# Designing a minibinder for a DUF559 protein

The target is a DUF559 domain-containing protein from the Bacteroidota/Chlorobiota group.

Target sequence: MLTNKKLWKNLKPKAQENRSNPTDAEAILWAVLRNKKLGFRFRRQHAIAEYIVDFVCIERKIIVELDGEIHLRKIEYDDERTKVLNDSGFNVIRFKNEHVINDLNTVIQVIKDALK

Starting binder: QSYEELSRELDRLLDLVYERFKDDKDMRKLVELARSFKGGDSEERRKYLRFAQGIADIALSSQ

Computed backbone of the complex, before any changes:
Amino acid sequence: MLTNKKLWKNLKPKAQENRSNPTDAEAILWAVLRNKKLGFRFRRQHAIAEYIVDFVCIERKIIVELDGEIHLRKIEYDDERTKVLNDSGFNVIRFKNEHVINDLNTVIQVIKDALK
Amino acid sequence: QSYEELSRELDRLLDLVYERFKDDKDMRKLVELARSFKGGDSEERRKYLRFAQGIADIALSSQ
Repeated sequence: MLTNKKLWKNLKPKAQENRSNPTDAEAILWAVLRNKKLGFRFRRQHAIAEYIVDFVCIERKIIVELDGEIHLRKIEYDDERTKVLNDSGFNVIRFKNEHVINDLNTVIQVIKDALK
Repeated sequence: QSYEELSRELDRLLDLVYERFKDDKDMRKLVELARSFKGGDSEERRKYLRFAQGIADIALSSQ
């Protein structure tokens, strides 16, 4: 609730400059996913197996995650995380935060294709 | 197709989105964010086209 308002205020100055902000990308993506805007219900920060995922459509078993920084340890953790989530029946789709901000139409199309 | 032609078409679509989602503050802010890119440099113009197209696609999807 209040978090969404704060996130949007932070976006306006940064949208006029070239940069990315993980919080901004999360707010943008949630705005397009919530209220079944893509035809299916998404949940935010939801537990699947032993992990809390960024966004999930339980009906279609689609998980959408936003990647921040990439480290070697994080890469191995992400691979193990994906295997556990796949074993639970979910498809994991990851986007870099900058792609959400710079290429929103493509991000939305990839998610729509996955929901088919 | 020129930036001006695409931008004009997307401006019209954003107006339709704004009206359709008038009770959705997050979507209205998203439209406002997209429009803030219009007056920028070539990179922001490209971002506007991609961002506005994404928003317009939401309107087509949500029925």

Every structure and binding outcome here is computed, and none has been measured.

## 1. E43S, K47A, F51Y

Problem: In binder helix 3, Glu43 has no steady contact, Lys47 hydrogen-bonds to target Asn102, and Phe51 packs against target Ile28, Ile101 and Leu104. How do E43S, K47A and F51Y alter recognition?

Solution: Predicted recognition worsens greatly, with no reliable pose. Alanine cannot make the side-chain hydrogen bond, and tyrosine's hydroxyl may suit the nonpolar patch poorly. The starting design remains the current lead.

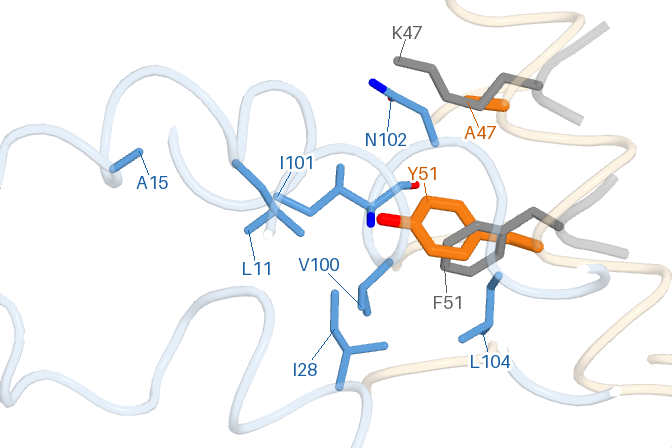
F51Y and K47A near target Ile28, Ile101, Asn102 and Leu104, with old side chains gray, new ones orange and target residues blue. The close-ups each come from a single predicted structure, whose polar contacts are dashed; a bond that most other predictions lack is treated as absent in the text.

## 2. E44M, K47R

Problem: Binder Glu44 has no steady partner, while Lys47 meets target Asn102. With E44M and K47R, would binding remain the same?

Solution: No, it is predicted to increase, and this mutant becomes the current lead. Arg47 keeps the hydrogen bond and also packs against target Ile101, although binder Asp57 loses its bond to target Lys112. Arginine's longer reach may explain the gain, but Met44, still without steady contact, could contribute.

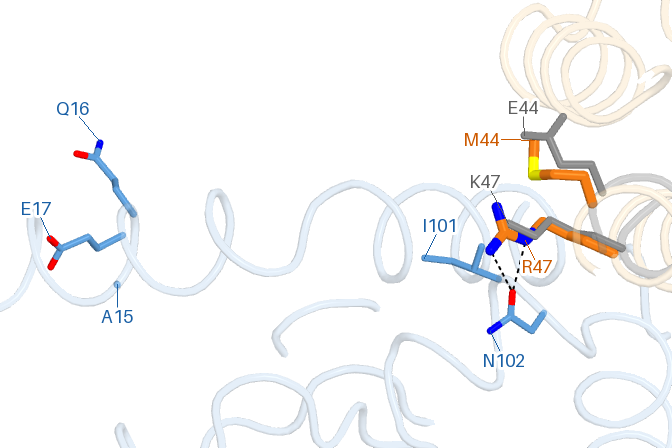
K47R and E44M near target Glu17, Ile101 and Asn102.

## 3. F51L, S61A

Problem: Binder Phe51 covers the target's nonpolar patch, and Ser61, in the tail, hydrogen-bonds to target Lys112. Are F51L and S61A bad news for binding?

Solution: Yes, predicted binding suffers badly. Leu51 reaches only target Ile28, Ala61 loses the bond, and the pose shifts, costing binder Arg50 its backbone hydrogen bond with target Asn105. Leucine is probably too small to replace the ring.

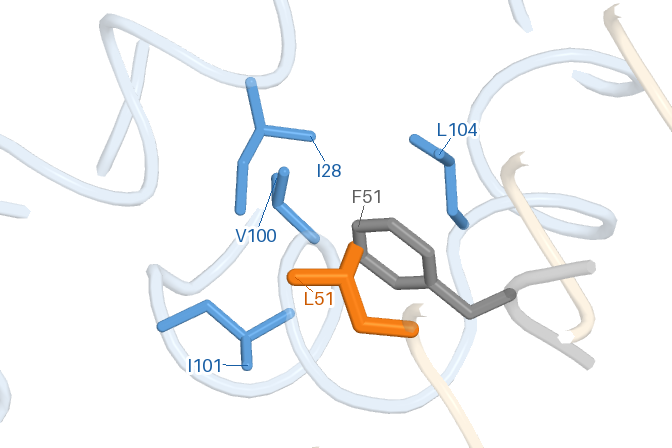
F51L beside target Ile28, Ile101 and Leu104.

## 4. D57Y, S61Y, S62W

Problem: Binder Asp57 grazes target Lys112, Ser61 bonds to it, and Ser62 bonds to the backbone of target Lys37. Does binding rise after D57Y, S61Y and S62W?

Solution: No, the prediction stays about flat, so the current lead stands. Tyr57 packs against target Ile108 and Gln109, and Trp62 against Lys37, while Tyr61 finds no steady partner. New packing may simply offset the lost hydrogen bonds.

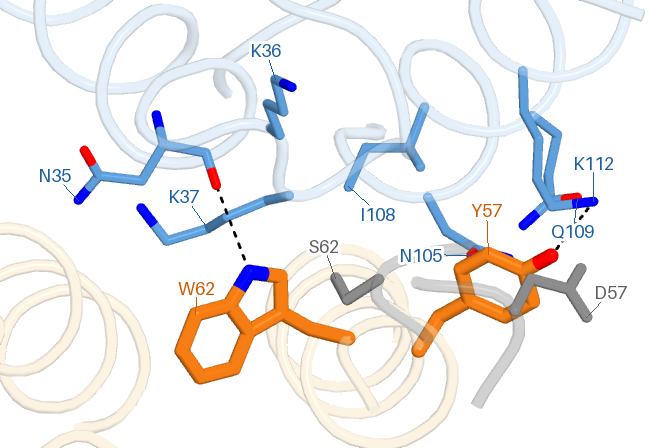
S62W and D57Y near target Lys37, Ile108 and Gln109.

## 5. L30F, E43H, S61A

Problem: Leu30, in binder helix 2, rests on target Ile28 and Ala31; Glu43 has no steady contact, and Ser61 bonds to target Lys112. Which way, if any, would L30F, E43H and S61A move binding?

Solution: Sharply downward in the prediction, with no dependable pose. Phenylalanine may crowd a spot that fits leucine, though no mutation is isolated.

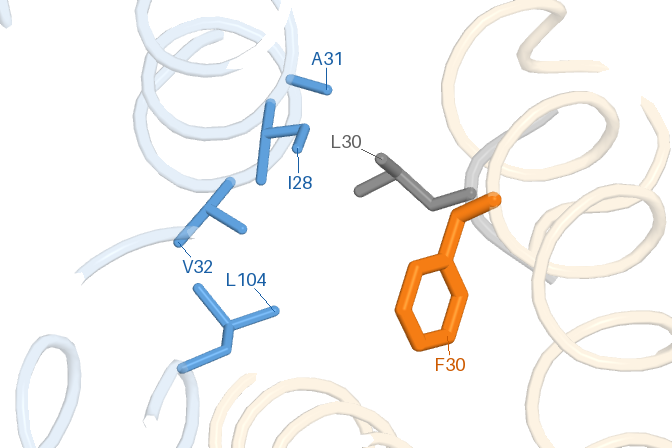
L30F near target Ile28, Ala31 and Val32.

## 6. M27Q, R47Q, F51M

Problem: Binder Met27 lies against target Lys37, Arg47 against Ile101 and Asn102, and Phe51 on the nonpolar patch. Does binding survive M27Q, R47Q and F51M intact?

Solution: No, it is predicted to weaken greatly, and the placement becomes uncertain. Losing nonpolar character at 27, reach at 47 or the ring at 51 could each be responsible.

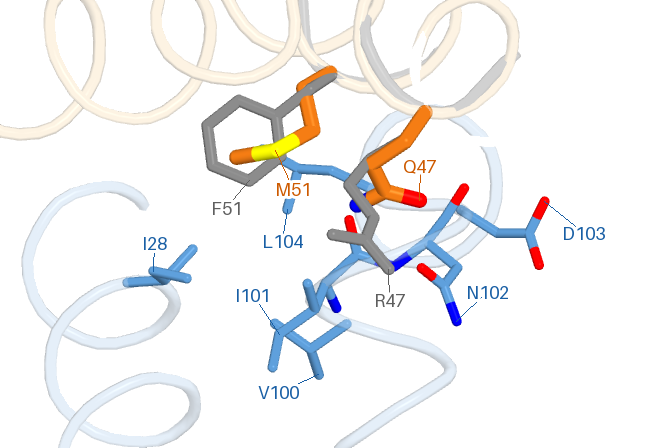
R47Q and F51M near target Ile28, Ile101, Asn102 and Leu104.

## 7. D26N, F51Y, S62E

Problem: Binder Asp26 forms a salt bridge with target Arg34, Phe51 meets the nonpolar patch, and Ser62 bonds to target Lys37's backbone. How do D26N, F51Y and S62E alter recognition?

Solution: Modelled recognition is far worse, without a convincing pose. Neutral asparagine cannot form the salt bridge, and tyrosine's hydroxyl is again a suspect.

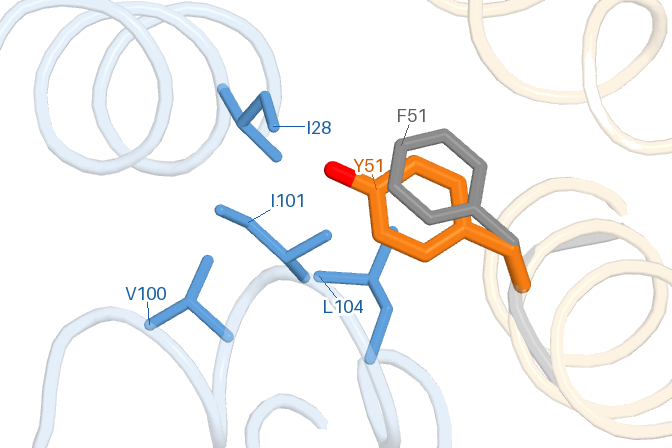
F51Y beside target Ile28, Val100, Ile101 and Leu104.

## 8. G54E, I58L

Problem: In binder helix 3, Gly54 brushes target Asn105 and Ile108, while Ile58 nestles among Val32, Lys37, Leu38 and Ile108. With G54E and I58L, would binding remain the same?

Solution: No, it is expected to decrease steeply, and no pose is trustworthy. Glutamate probably adds bulk and charge where space is short, and leucine's different branching may fit poorly.

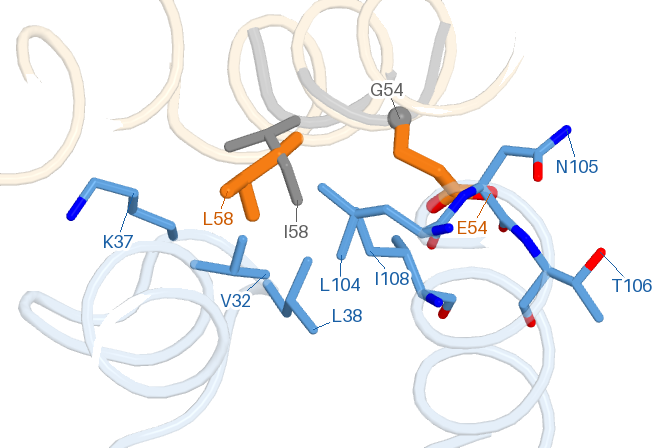
I58L and G54E near target Val32, Leu38, Asn105 and Ile108.

## 9. K22P, S42E, R50K

Problem: Binder Lys22, in a loop, and Ser42, in helix 3, lack steady contacts. Arg50 forms a salt bridge with target Asp103 and a backbone hydrogen bond with Asn105. Are K22P, S42E and R50K bad news?

Solution: No, good news: predicted binding rises, making this the current lead. Lys50 keeps the packing and backbone bond, but the salt bridge disappears, as does binder Ser61's bond to target Lys112. The contacts do not explain the gain. Pro22 and Glu42 have no steady partners but might stabilize the binder's fold.

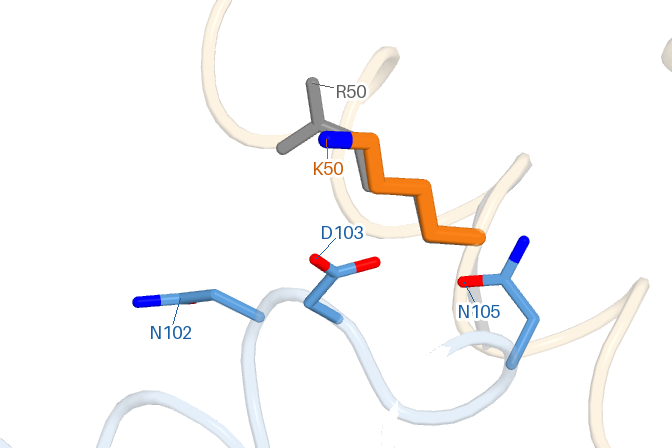
R50K beside target Asp103 and Asn105.

## 10. F21V, R47P

Problem: Binder Phe21, in a loop, leans on target Lys37, and Arg47 engages Ile101 and Asn102. Does binding rise after F21V and R47P?

Solution: No, it falls far in the model, leaving no credible pose. Proline removes the side-chain hydrogen bond and may distort helix 3, while valine offers less packing surface.

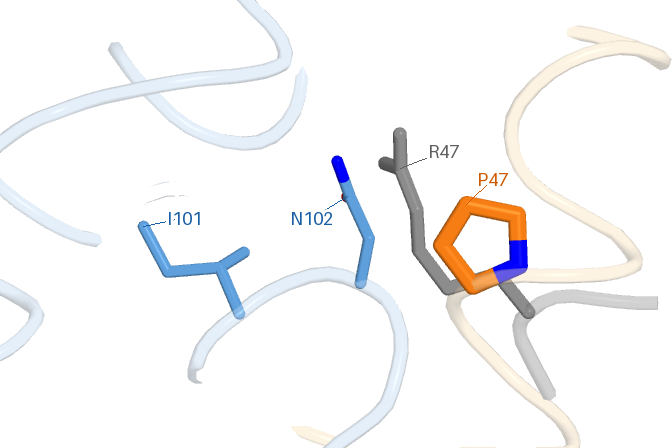
R47P beside target Ile101 and Asn102.

## 11. K29F, G54A

Problem: Lys29, in binder helix 2, has no steady contact, and Gly54 skims target Asn105 and Ile108. Which way, if any, would K29F and G54A move binding?

Solution: Downward, by prediction. Phe29 packs against target Ala27, Ile28 and Ala31, and Ala54 against Leu104 and Asn105, but the pose shifts. Binder Asp26 replaces Asp24 in the salt bridge to target Lys37, and Lys50 loses its backbone bond. The added bulk seems to displace the binder.

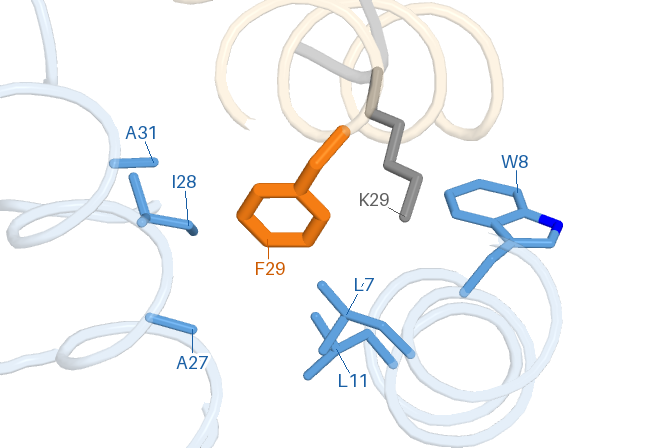
K29F near target Ala27, Ile28 and Ala31.

## 12. K25E, K29F, I55W

Problem: Binder Lys25 and Lys29 lack steady contacts, and Ile55, in helix 3, only grazes target Leu104. Does binding survive K25E, K29F and I55W intact?

Solution: No, computed binding weakens greatly, with no reliable placement. Phe29 allowed a pose in mutant 11, so the large tryptophan or the charge reversal may be the additional burden.

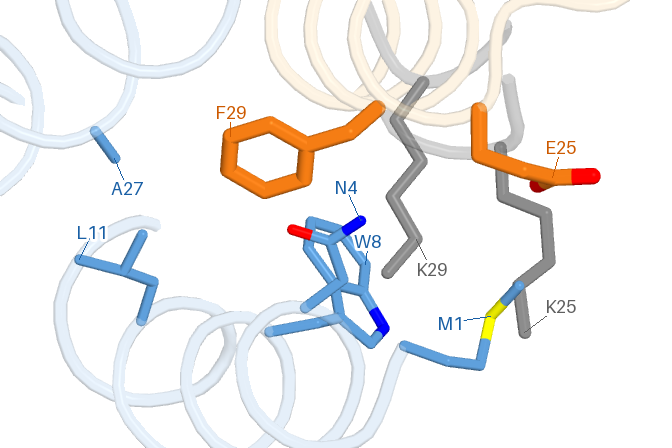
K29F and K25E near target Trp8, Leu11 and Ala27.

## 13. K29F, I55W

Problem: Binder Lys29 has no steady partner, and Ile55 sits at the edge of target Leu104. How do K29F and I55W alone alter recognition?

Solution: Predicted recognition is again far worse, with an uncertain pose. The loss therefore does not require K25E, and crowding by tryptophan looks more likely.

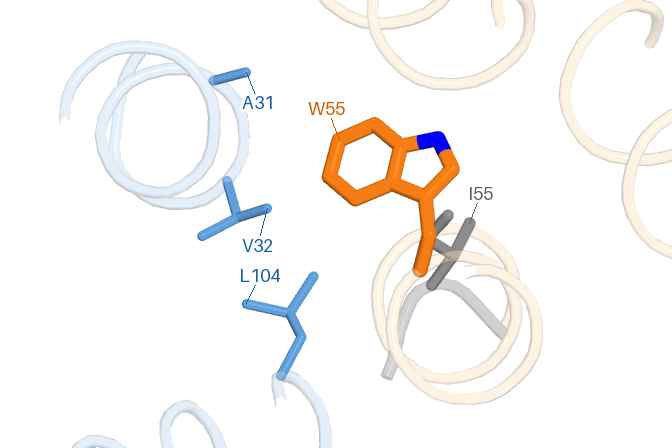
I55W near target Ala31, Val32 and Leu104.

## 14. K50G, I55W

Problem: Binder Lys50 packs against target Asp103 and Asn105, and Ile55 brushes Leu104. With K50G and I55W, would binding remain the same?

Solution: No, a large decrease is predicted, and no pose is dependable. Trp55 is common to this mutant and the previous two, although glycine could also loosen the helix.

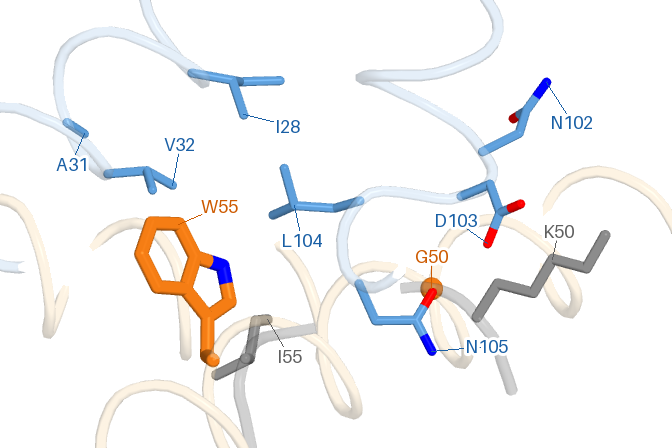
K50G and I55W near target Val32, Asp103, Leu104 and Asn105.

## 15. K25E, S62N

Problem: In the current lead, neither binder Lys25 nor Ser62 steadily touches the target. Are K25E and S62N bad news?

Solution: No, the predicted news is about neutral, and the current lead stands. Neither new residue makes a steady contact, which probably explains the tolerance.

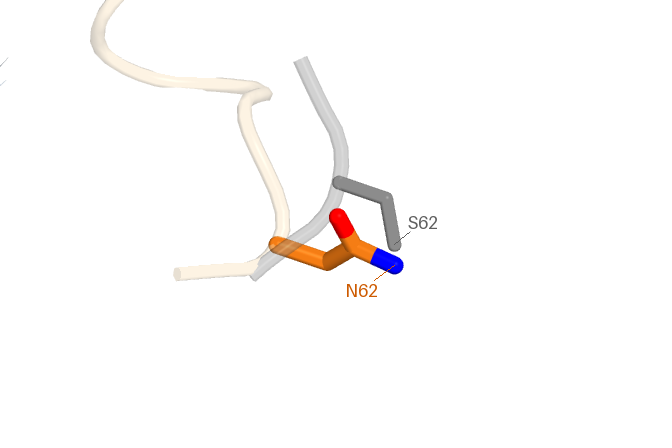
S62N, with no target residue close enough to be drawn.

## 16. D41S, K50G, D57S

Problem: Binder Asp41, in a loop, has no steady contact, Lys50 meets target Asp103 and Asn105, and Asp57 grazes Lys112. Does binding rise after D41S, K50G and D57S?

Solution: No, it stays roughly flat in the model, and the mutations are not kept. Ser41 has no steady partner, and Ser57 touches only lightly. Gly50 loses the packing but keeps the backbone bond to target Asn105. This suggests that the backbone matters most here, and that Trp55 drove the loss in mutant 14.

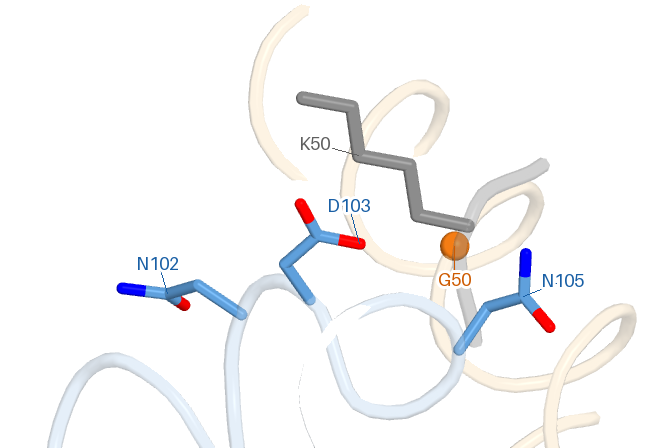
K50G beside target Asp103 and Asn105.

## 17. F21D, D26N, I58L

Problem: Binder Phe21 rests on target Lys37, Asp26 pairs with Arg34, and Ile58 packs against Val32, Lys37 and Ile108. Which way, if any, would F21D, D26N and I58L move binding?

Solution: Far downward in the prediction, with no convincing pose. D26N and I58L each appeared in an earlier large loss, but neither is isolated, and removing the ring at 21 may also hurt.

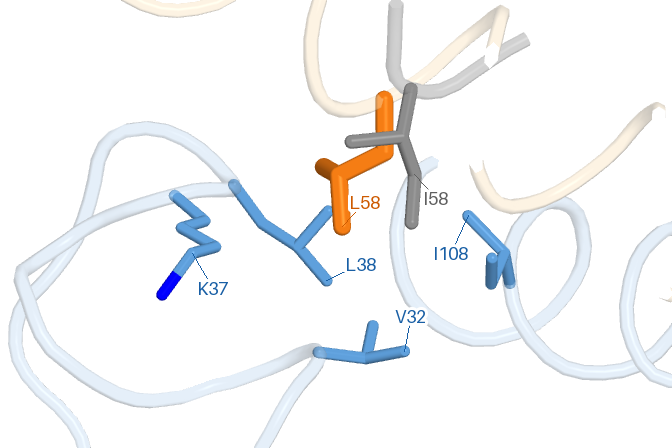
I58L near target Val32, Lys37, Leu38 and Ile108.

## What this target wants

The best design is mutant 9, which carries K22P, S42E, E44M, K47R and R50K. It has a confidently modelled interface and is predicted to bind far better than the start.

Final binder: QSYEELSRELDRLLDLVYERFPDDKDMRKLVELARSFKGGDEEMRRRYLKFAQGIADIALSSQ

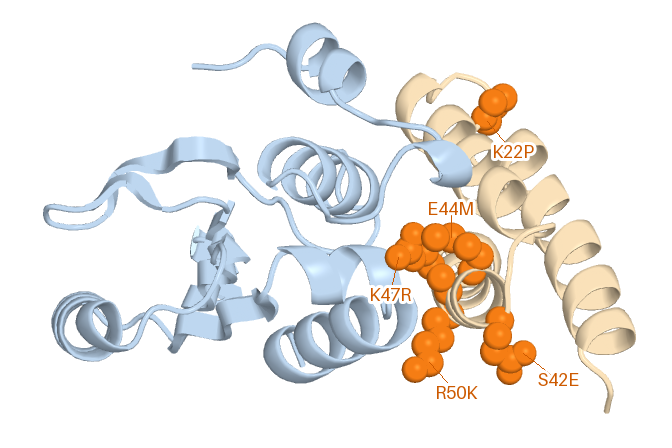
The final complex, with the target pale blue, the binder pale orange and side chains that differ from the start as orange spheres.

The predictions favor a closely fitted nonpolar center: binder Phe51 on target Ile28, Ile101 and Leu104, binder Leu30 and Leu33 on target Ile28, and binder Ile58 against target Val32 and Ile108. Around it, they favor acidic binder residues at 24 and 26, facing target Lys37 and Arg34, with Phe21 and Met27 also covering Lys37. Binder position 47 appears to suit a long hydrogen-bond donor such as arginine, reaching target Asn102. Position 50 seems to need mainly its backbone bond to target Asn105, a residue that binder Gln53 also packs against.

Binder positions 25, 57 and 62 appear tolerant. The predictions argue against replacing Phe51, enlarging Gly54, placing tryptophan at 55, or adding bulk at 29 and 30, though all these lessons come from mutations made in combination.